Mutating a nanobody against a sigma-54 modulation protein

The target is the sigma-54 modulation protein from Flavobacteriaceae.

Target sequence: MIIEKNMKTNIQFVQMPTSETMKIYVQERLDKLFKKYDWIIRADVFFKKENDPKGKGKICDVELSLPGPKIYATSNAEKFEMAFKETLNDLEKQLKKRKQEMKPYI

Starting nanobody, numbered sequentially along the chain: EVQLVESGGGLVQAGGSLRLSCAASGFTFSDSYMGWYRQAPGKQRVVVASISDSGYTSYANSVKGRFTISRDNAKNTVYLQMNSLKPEDTAVYYCARLNIEDDYEPLSWGQGTQVTVSS

Folding the sequences together gives this model.
């Protein structure tokens, strides 16, 4: 009833402490995406850390469930905010392609 | 130089209300996530309310329905409206600039303002 749209998003912090601030950041940006592509069924977001000699290692994986095959993107950056932004940008490129495929053939 | 200056604390009877203000400078306020923390005597500092740059809010369960966080980007100010105050709300309240990467290490803190709720 009151929180139905928040059930579209699952955010996991893999082997690391959870962050309420990051959850709000992610949810706010996913809500904008859901408004633009209202056929997205759900998003699964995973934050991971890896030891990275180049100073990266903050990883964001996102899987979007859609009508038809799921789409997926991943990024590895110096900050989780950067990784999420890059992953979301990649996903939006894929969403634009899928939207074209959904138009009637003429 | 980042500055966060809290005001509006004081002594109030249980059931009463207070409005805290936090004037911010030294950073781009409109792009920042802001929050209020509190620290009761002998306790650790905990988040009470947070607000994103676009107005998404989150509240600790103990204050939901009683406290409201808001922001005024034109005045670089964040507010905490505290209603139906209880003695357990007694604490030093701190304005904070939130760190998206880590809730436990805000980017900046204010000096704090004392709120005392008498029974």
């Amino acid at each position: 009833m009151i929180i139905e749209k928040n059930m579209k998003t699952n955010i996991q912090f893999v082997q690391m402490p959870t962050s309420e601030t990051m959850k709000i950041y992610v949810q706010e940006r996913l809500d904008k995406l859901f408004k633009k592509y209202d056929w997205i069924i759900r998003a699964d977001v995973f934050f991971k850390k890896e030891n990275d000699p180049k100073g990266k290692g903050k990883i964001c994986d996102v899987e979007l469930s859609l009508p038809g095959p799921k789409i997926y993107a991943t990024s590895n950056a110096e900050k989780f905010e950067m990784a999420f932004k890059e992953t979301l940008n990649d996903l939006e490129k894929q969403l634009k392609k899928r939207k074209q495929e959904m138009k009637p053939y003429i | 130089e980042v500055q966060l200056v809290e005001s509006g604390g004081g002594l109030v009877q249980a059931g009463g209300s207070l409005r805290l203000s936090c004037a911010a400078s030294g950073f781009t306020f409109s792009d920042s996530y802001m929050g209020w923390y509190r620290q009761a005597p002998g306790k650790q500092r905990v988040v009470v309310a947070s607000i994103s740059d676009s107005g998404y809010t989150s509240y600790a369960n103990s204050v939901k329905g009683r406290f409201t966080i808001s922001r005024d980007n034109a005045k670089n100010t964040v507010y905490l409206q505290m209603n139906s105050l209880k003695p357990e709300d007694t604490a030093v309240y701190y304005c904070a600039r939130l760190n998206i990467e880590d809730d436990y290490e805000p980017l900046s803190w204010g000096q704090g303002t004392q709120v005392t709720v008498s029974s």

All structures and binding outcomes here are computed predictions, with no laboratory measurements behind them.

1. Q: In the binder's CDR2, S50 grazes target I24 and S58 rests against it. Is S50I/S58Y predicted to be favourable or unfavourable for binding?

A: Favourable, by prediction, and this variant becomes the working design. Both new side chains pack against target E20 and I24, and I50 also reaches T21. Binder Y56 gains target I24, while binder I100 loses M22. The larger side chains probably bury more of this helix, though their contributions cannot be separated.

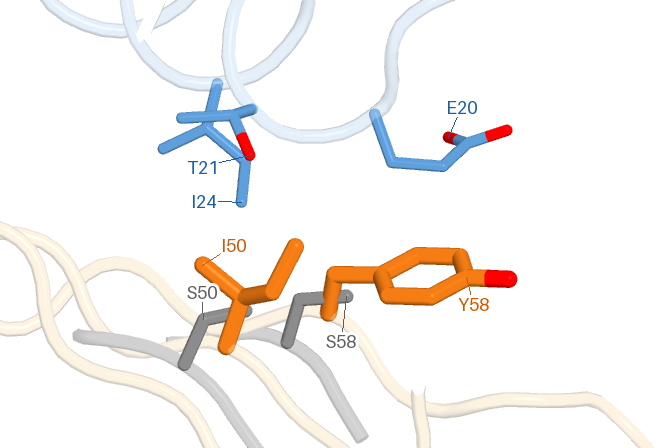
S50I/S58Y beside target E20, T21 and I24, with old side chains gray, new ones orange and target residues blue. These views use one predicted model apiece and draw its polar contacts as dashes; the discussion ignores those that don't recur across predictions.

2. Q: E101 in CDR3 forms a salt bridge with target K58, lies against K79 and F80, and hydrogen-bonds to the F80 and E81 backbone. Were the binder to carry E101L, how would it fare?

A: Likely worse than the working design, which stays. Leucine only brushes target M22 and E81, and two packing contacts go elsewhere: binder Y33 with Y25 and binder I50 with E20. Its inability to accept the backbone hydrogen bonds probably explains the decline.

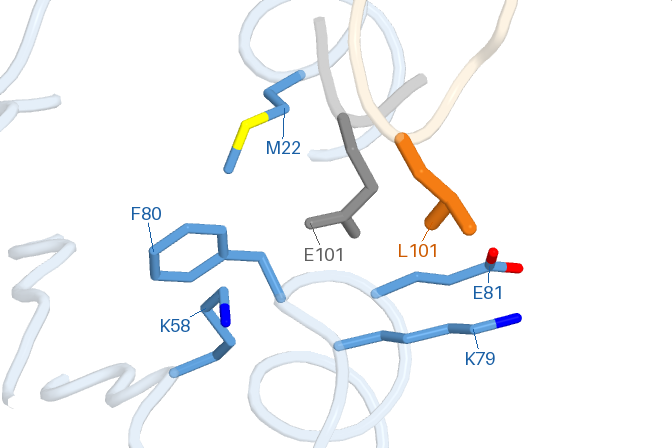
E101L with target M22, K58, K79, F80 and E81.

3. Q: Y33 in CDR1 touches target T21 and Y25 and hydrogen-bonds to R29. In CDR2, D53 sits near the like-charged target E28, and G55 has no steady partner. Where does Y33W/D53Y/G55Y land relative to the working design?

A: Far below it in the prediction, so it is discarded. No reliable binding pose emerges. Losing the Y33 hydroxyl while adding bulk at three sites may disrupt the fit against the helix.

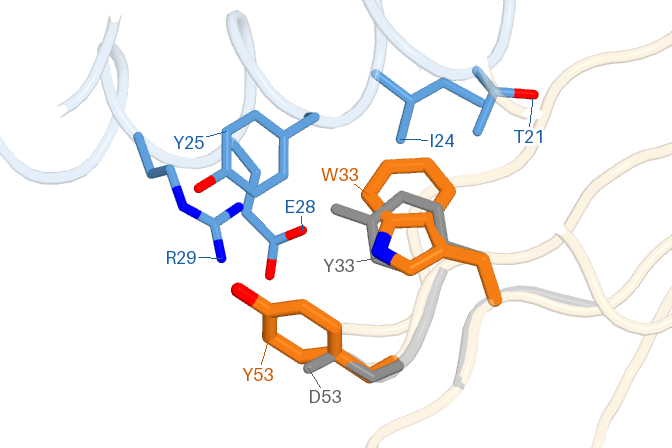
Y33W and D53Y overlaid on the earlier pose, with target T21, I24, Y25, E28 and R29.

4. Q: Y56 in CDR2 lies across target I24, Q27 and E28 and hydrogen-bonds to D31. Does Y56R reduce the binder's modelled hold?

A: Yes, the predicted hold is greatly reduced, and Y56 stays. The binder cannot be placed with confidence. Arginine might seem suited to the acidic target E28 and D31, so the contacts do not readily explain a loss this large.

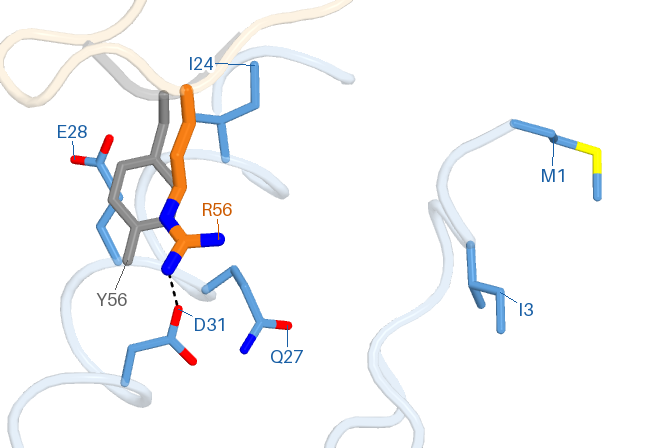
Y56R with target M1, I3, I24, Q27, E28 and D31.

5. Q: Binder Y33 and CDR3's I100 both touch target T21 and Y25; Y33 also bonds to R29, and the I100 backbone to S19. Binder D103 hydrogen-bonds along target S19, E20 and T21. Would dropping Y33K/I100N/D103L mean missing a better predicted binder?

A: No, drop it; computed binding declines steeply, leaving no dependable pose. The variant removes an aromatic ring, a hydrophobic side chain and a hydrogen-bonding carboxylate, any of which could matter.

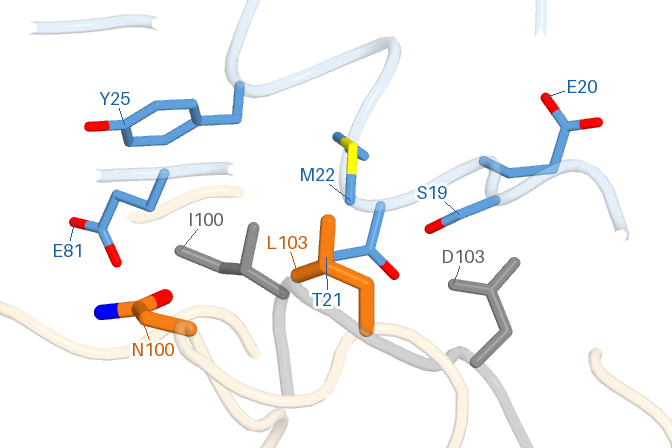
I100N and D103L overlaid on the earlier pose, with target S19 to M22, Y25 and E81.

6. Q: In CDR3, L98 rests on target T21, and I100 touches T21 and Y25 while its backbone bonds to S19. Does L98H/I100W impair predicted binding?

A: Yes, modelled binding is severely impaired, and neither mutation is kept. The binder's placement is uncertain. Two rigid rings may fit poorly in space that suits aliphatic side chains.

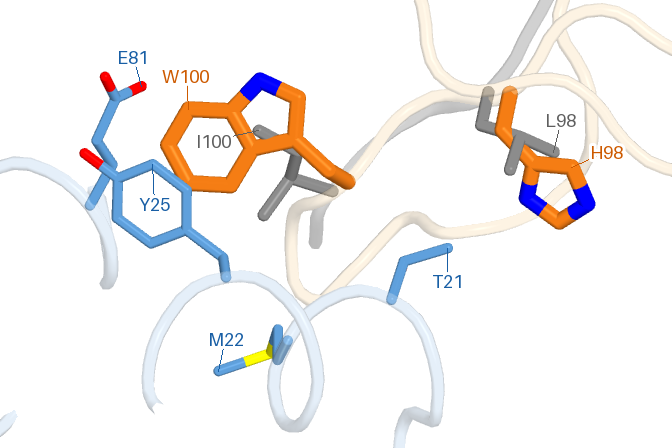
L98H/I100W with target T21, M22, Y25 and E81.

7. Q: Binder E101 pairs with target K58, touches K79 and F80, and bonds to the F80 and E81 backbone. Is E101D predicted to be favourable or unfavourable?

A: Favourable in the prediction, and it joins the working design. Aspartate keeps the packing and backbone bonds, although it gives up the salt bridge and sits near the negative E81. Binder I100 trades target T21 for E81. The shorter side chain may seat the carboxylate better against the backbone, which seems to matter more than reaching K58.

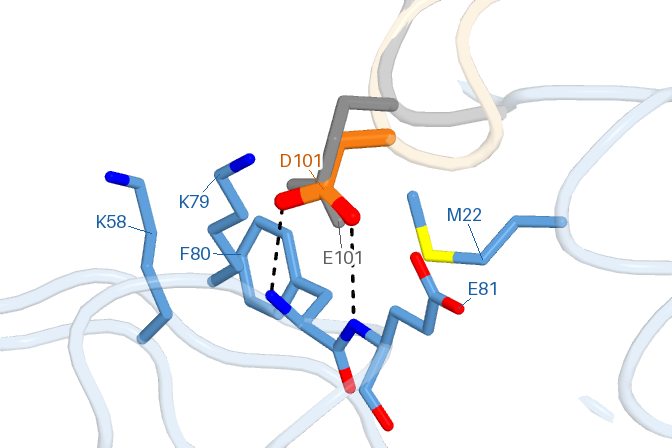
E101D with target M22, K58, K79, F80 and E81.

8. Q: Binder I50 and Y58 cover target E20 and I24, I50 also meets T21, and binder D101 bonds to the F80 and E81 backbone. How would a binder carrying I50S/Y58A/D101E fare?

A: Likely far worse than the working design, which is retained. No trustworthy pose is found. Undoing the earlier gains probably contributes. The variant differs from the starting nanobody only by alanine at 58, which offers little packing surface and no hydroxyl.

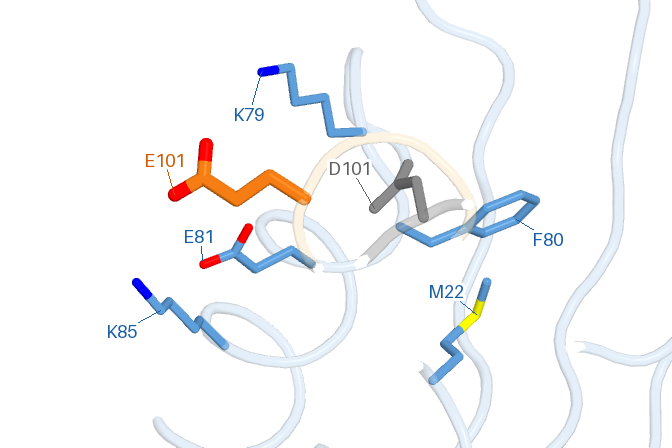
D101E overlaid on the earlier pose, with target M22, K79, F80, E81 and K85.

9. Q: Binder Y33 touches target T21, I24 and Y25 and bonds to E28 and R29. Binder S52 also bonds to E28, and D101 to the target backbone at F80 and E81. Where does Y33A/S52A/D101Y land?

A: Far below the working design, by prediction, and it is set aside. The model settles on no clear pose. Stripping hydrogen-bonding groups from all three CDRs at once is a plausible cause.

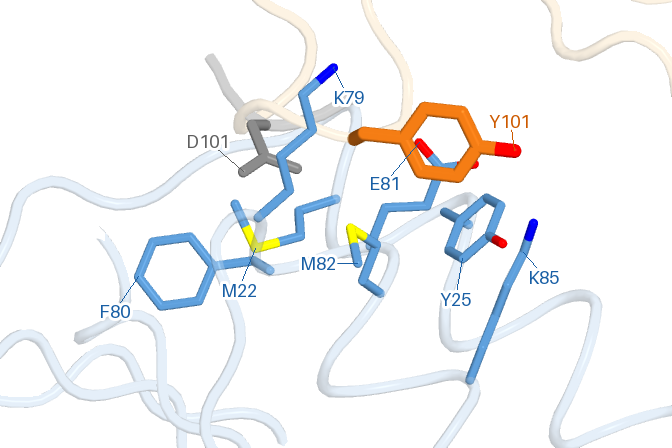
D101Y overlaid on the earlier pose, with target M22, Y25, K79 to M82 and K85.

10. Q: Binder I100 lies against target Y25 and E81, while binder D101 bonds to the F80 and E81 backbone. Does I100W/D101F loosen the modelled hold?

A: Yes, the predicted hold is much weaker, so both are rejected. W100 retains only target Y25, and F101 touches E81 without the backbone bonds. Binder Y33 loses its bond to target R29, and binder D103 its bonds to the E20 and T21 backbone. The bulky pair may displace neighbouring polar groups.

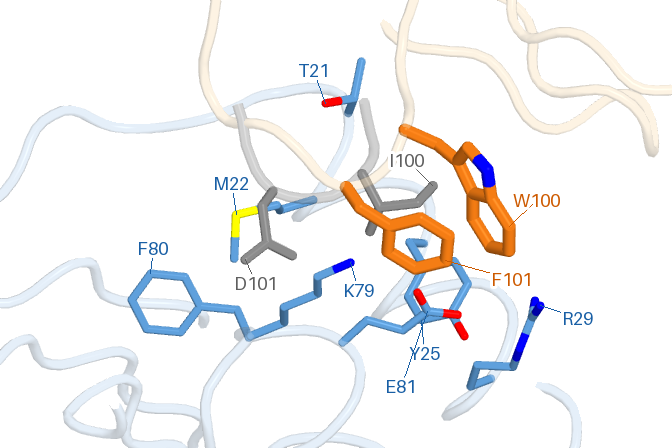
I100W/D101F with target T21, M22, Y25, R29 and K79 to E81.

11. Q: Binder S52 bonds to target E28, L98 touches target T21, and D101 bonds to the target backbone at F80 and E81. Would leaving out S52R/L98Q/D101V cost us a better predicted binder?

A: No, leave it out; expected binding falls sharply. There is no reliable pose to inspect. Valine cannot replace the carboxylate's hydrogen bonds, and arginine may be too large for position 52.

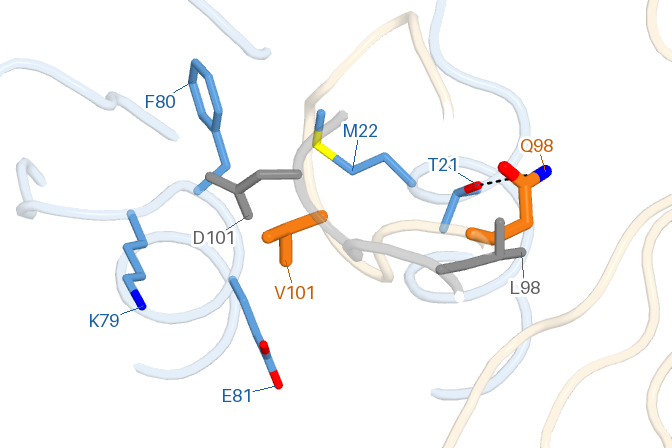
L98Q and D101V with target T21, M22, K79, F80 and E81.

12. Q: Binder Y56 touches target Q27 and E28 and bonds to D31, Y58 covers target E20 and I24, and L98 meets target T21. Does Y56N/Y58H/L98V impair predicted binding?

A: No, computed binding improves, and this becomes the working design. The pose shifts: N56 rests on target E28, H58 keeps I24 and hydrogen-bonds to E28, and V98 only skims T21. Binder D53 gains a salt bridge with target R29, S54 a hydrogen bond to target K32, and I100 contact with target M22. Binder Y33 and I50 lose their packing against T21, and I50 against E20 too. The new polar contacts may outweigh these losses, but no single mutation can take the credit.

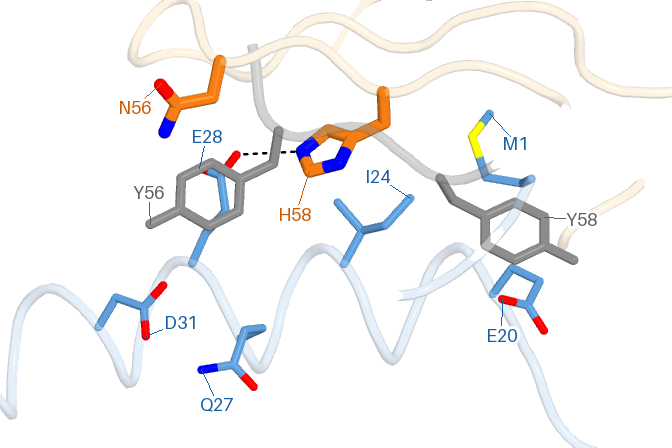
Y56N and Y58H with target M1, E20, I24, Q27, E28 and D31.

13. Q: Binder I50 now just grazes target T21 and I24, while S54 bonds to target K32. Is I50T/S54R predicted to be favourable or unfavourable?

A: Strongly unfavourable in the prediction, so the working design stands. T50 has no steady contact. R54 touches target E28 and bonds to its backbone, but lies near the positive R29 and K32. Binder H58 loses I24 and binder I100 loses M22, although Y33 regains target T21. Charge repulsion probably contributes, though I50T may share the blame.

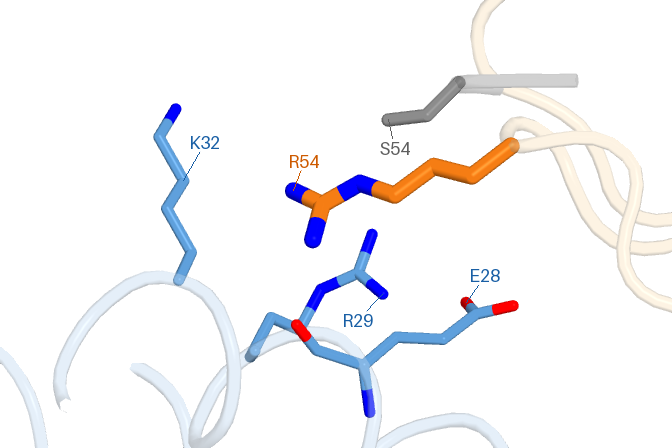
S54R with target E28, R29 and K32.

14. Q: In CDR3, N99 brushes target T21, and I100 nestles against M22, Y25 and E81. Were the binder to carry N99E/I100F, how would it fare?

A: Likely much worse than the working design, so it goes no further. Its pose is unresolved. Phenylalanine may crowd the isoleucine's site, and another acid may be unwelcome in an already acidic loop near target E81.

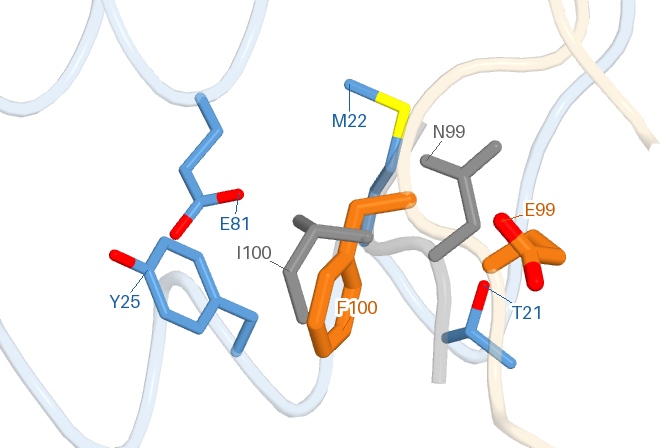
N99E/I100F with target T21, M22, Y25 and E81.

15. Q: Binder S54 hydrogen-bonds to target K32, and N99 scarcely reaches target T21. Where does S54D/N99Y land relative to the working design?

A: Far below it, as computed, and neither mutation is adopted. No convincing pose appears. Aspartate could in principle pair with K32, and N99 has little contact to lose, so the contacts leave this result unexplained.

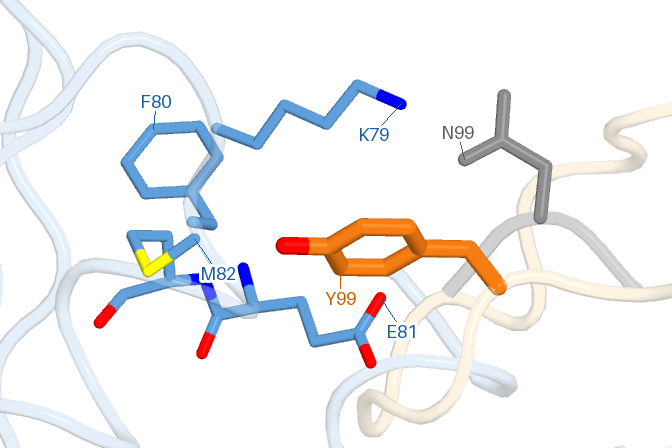
N99Y overlaid on the earlier pose, with target K79, F80, E81 and M82.

16. Q: In CDR3, I100 contacts target M22, Y25 and E81, and D102 lightly touches target T21. Does I100V/D102Y reduce the modelled hold?

A: Yes, the predicted hold drops greatly, and the variant is not kept. In a shifted pose, V100 touches target T21, M22 and Y25 and bonds through its backbone to S19 and M22, while Y102 meets target F80. Binder Y33 and D103 gain packing against T21, but the bonds from S54 to target K32 and from D103 to target S19 disappear. The added contacts apparently cannot make up for the disturbed arrangement.

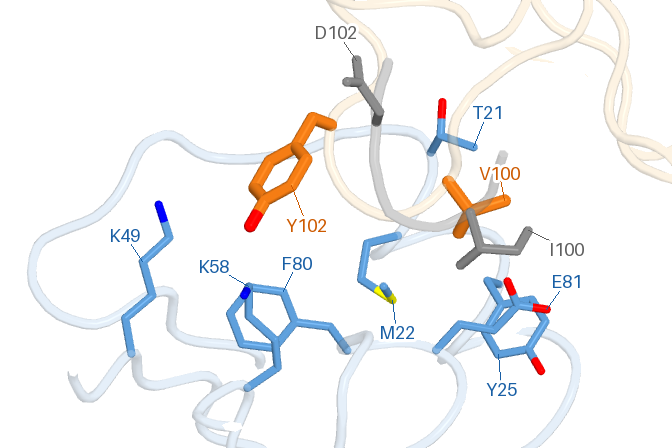
I100V/D102Y with target T21, M22, Y25, K49, K58, F80 and E81.

The best design overall is variant 12. It carries S50I/Y56N/S58H/L98V/E101D relative to the starting nanobody, is predicted to bind far better, and has a confidently modelled interface.

Final sequence: EVQLVESGGGLVQAGGSLRLSCAASGFTFSDSYMGWYRQAPGKQRVVVAIISDSGNTHYANSVKGRFTISRDNAKNTVYLQMNSLKPEDTAVYYCARVNIDDDYEPLSWGQGTQVTVSS

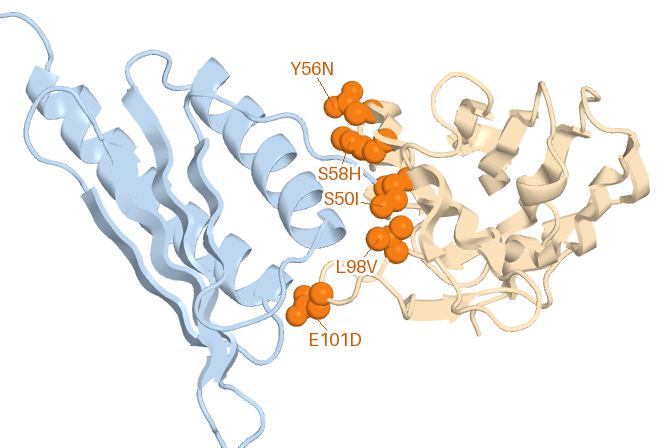
The final complex, with the target pale blue, the binder pale orange and side chains that differ from the start as orange spheres.

Along the target's helix, the predictions favour a mix of packing and polar contacts. Binder Y33 lays its ring against target Y25 and R29 and bonds to E28 and R29. Modestly sized polar residues suit CDR2: S52, N56 and H58 meet target E28, D53 pairs with target R29, and S54 bonds to target K32.

In CDR3, they favour isoleucine at 100 against target M22, Y25 and E81, with two short acids nearby: D101 for the target backbone at F80 and E81, and D103 for target S19 to T21. The evidence is clearest at 101, where single mutations put aspartate above glutamate and leucine below it.

The predictions argue against arginine at binder position 56 and against losing the acid at 101. They also disfavour replacing Y33, aromatic bulk at 100 and arginine at 52 or 54, though these changes appear only alongside other mutations.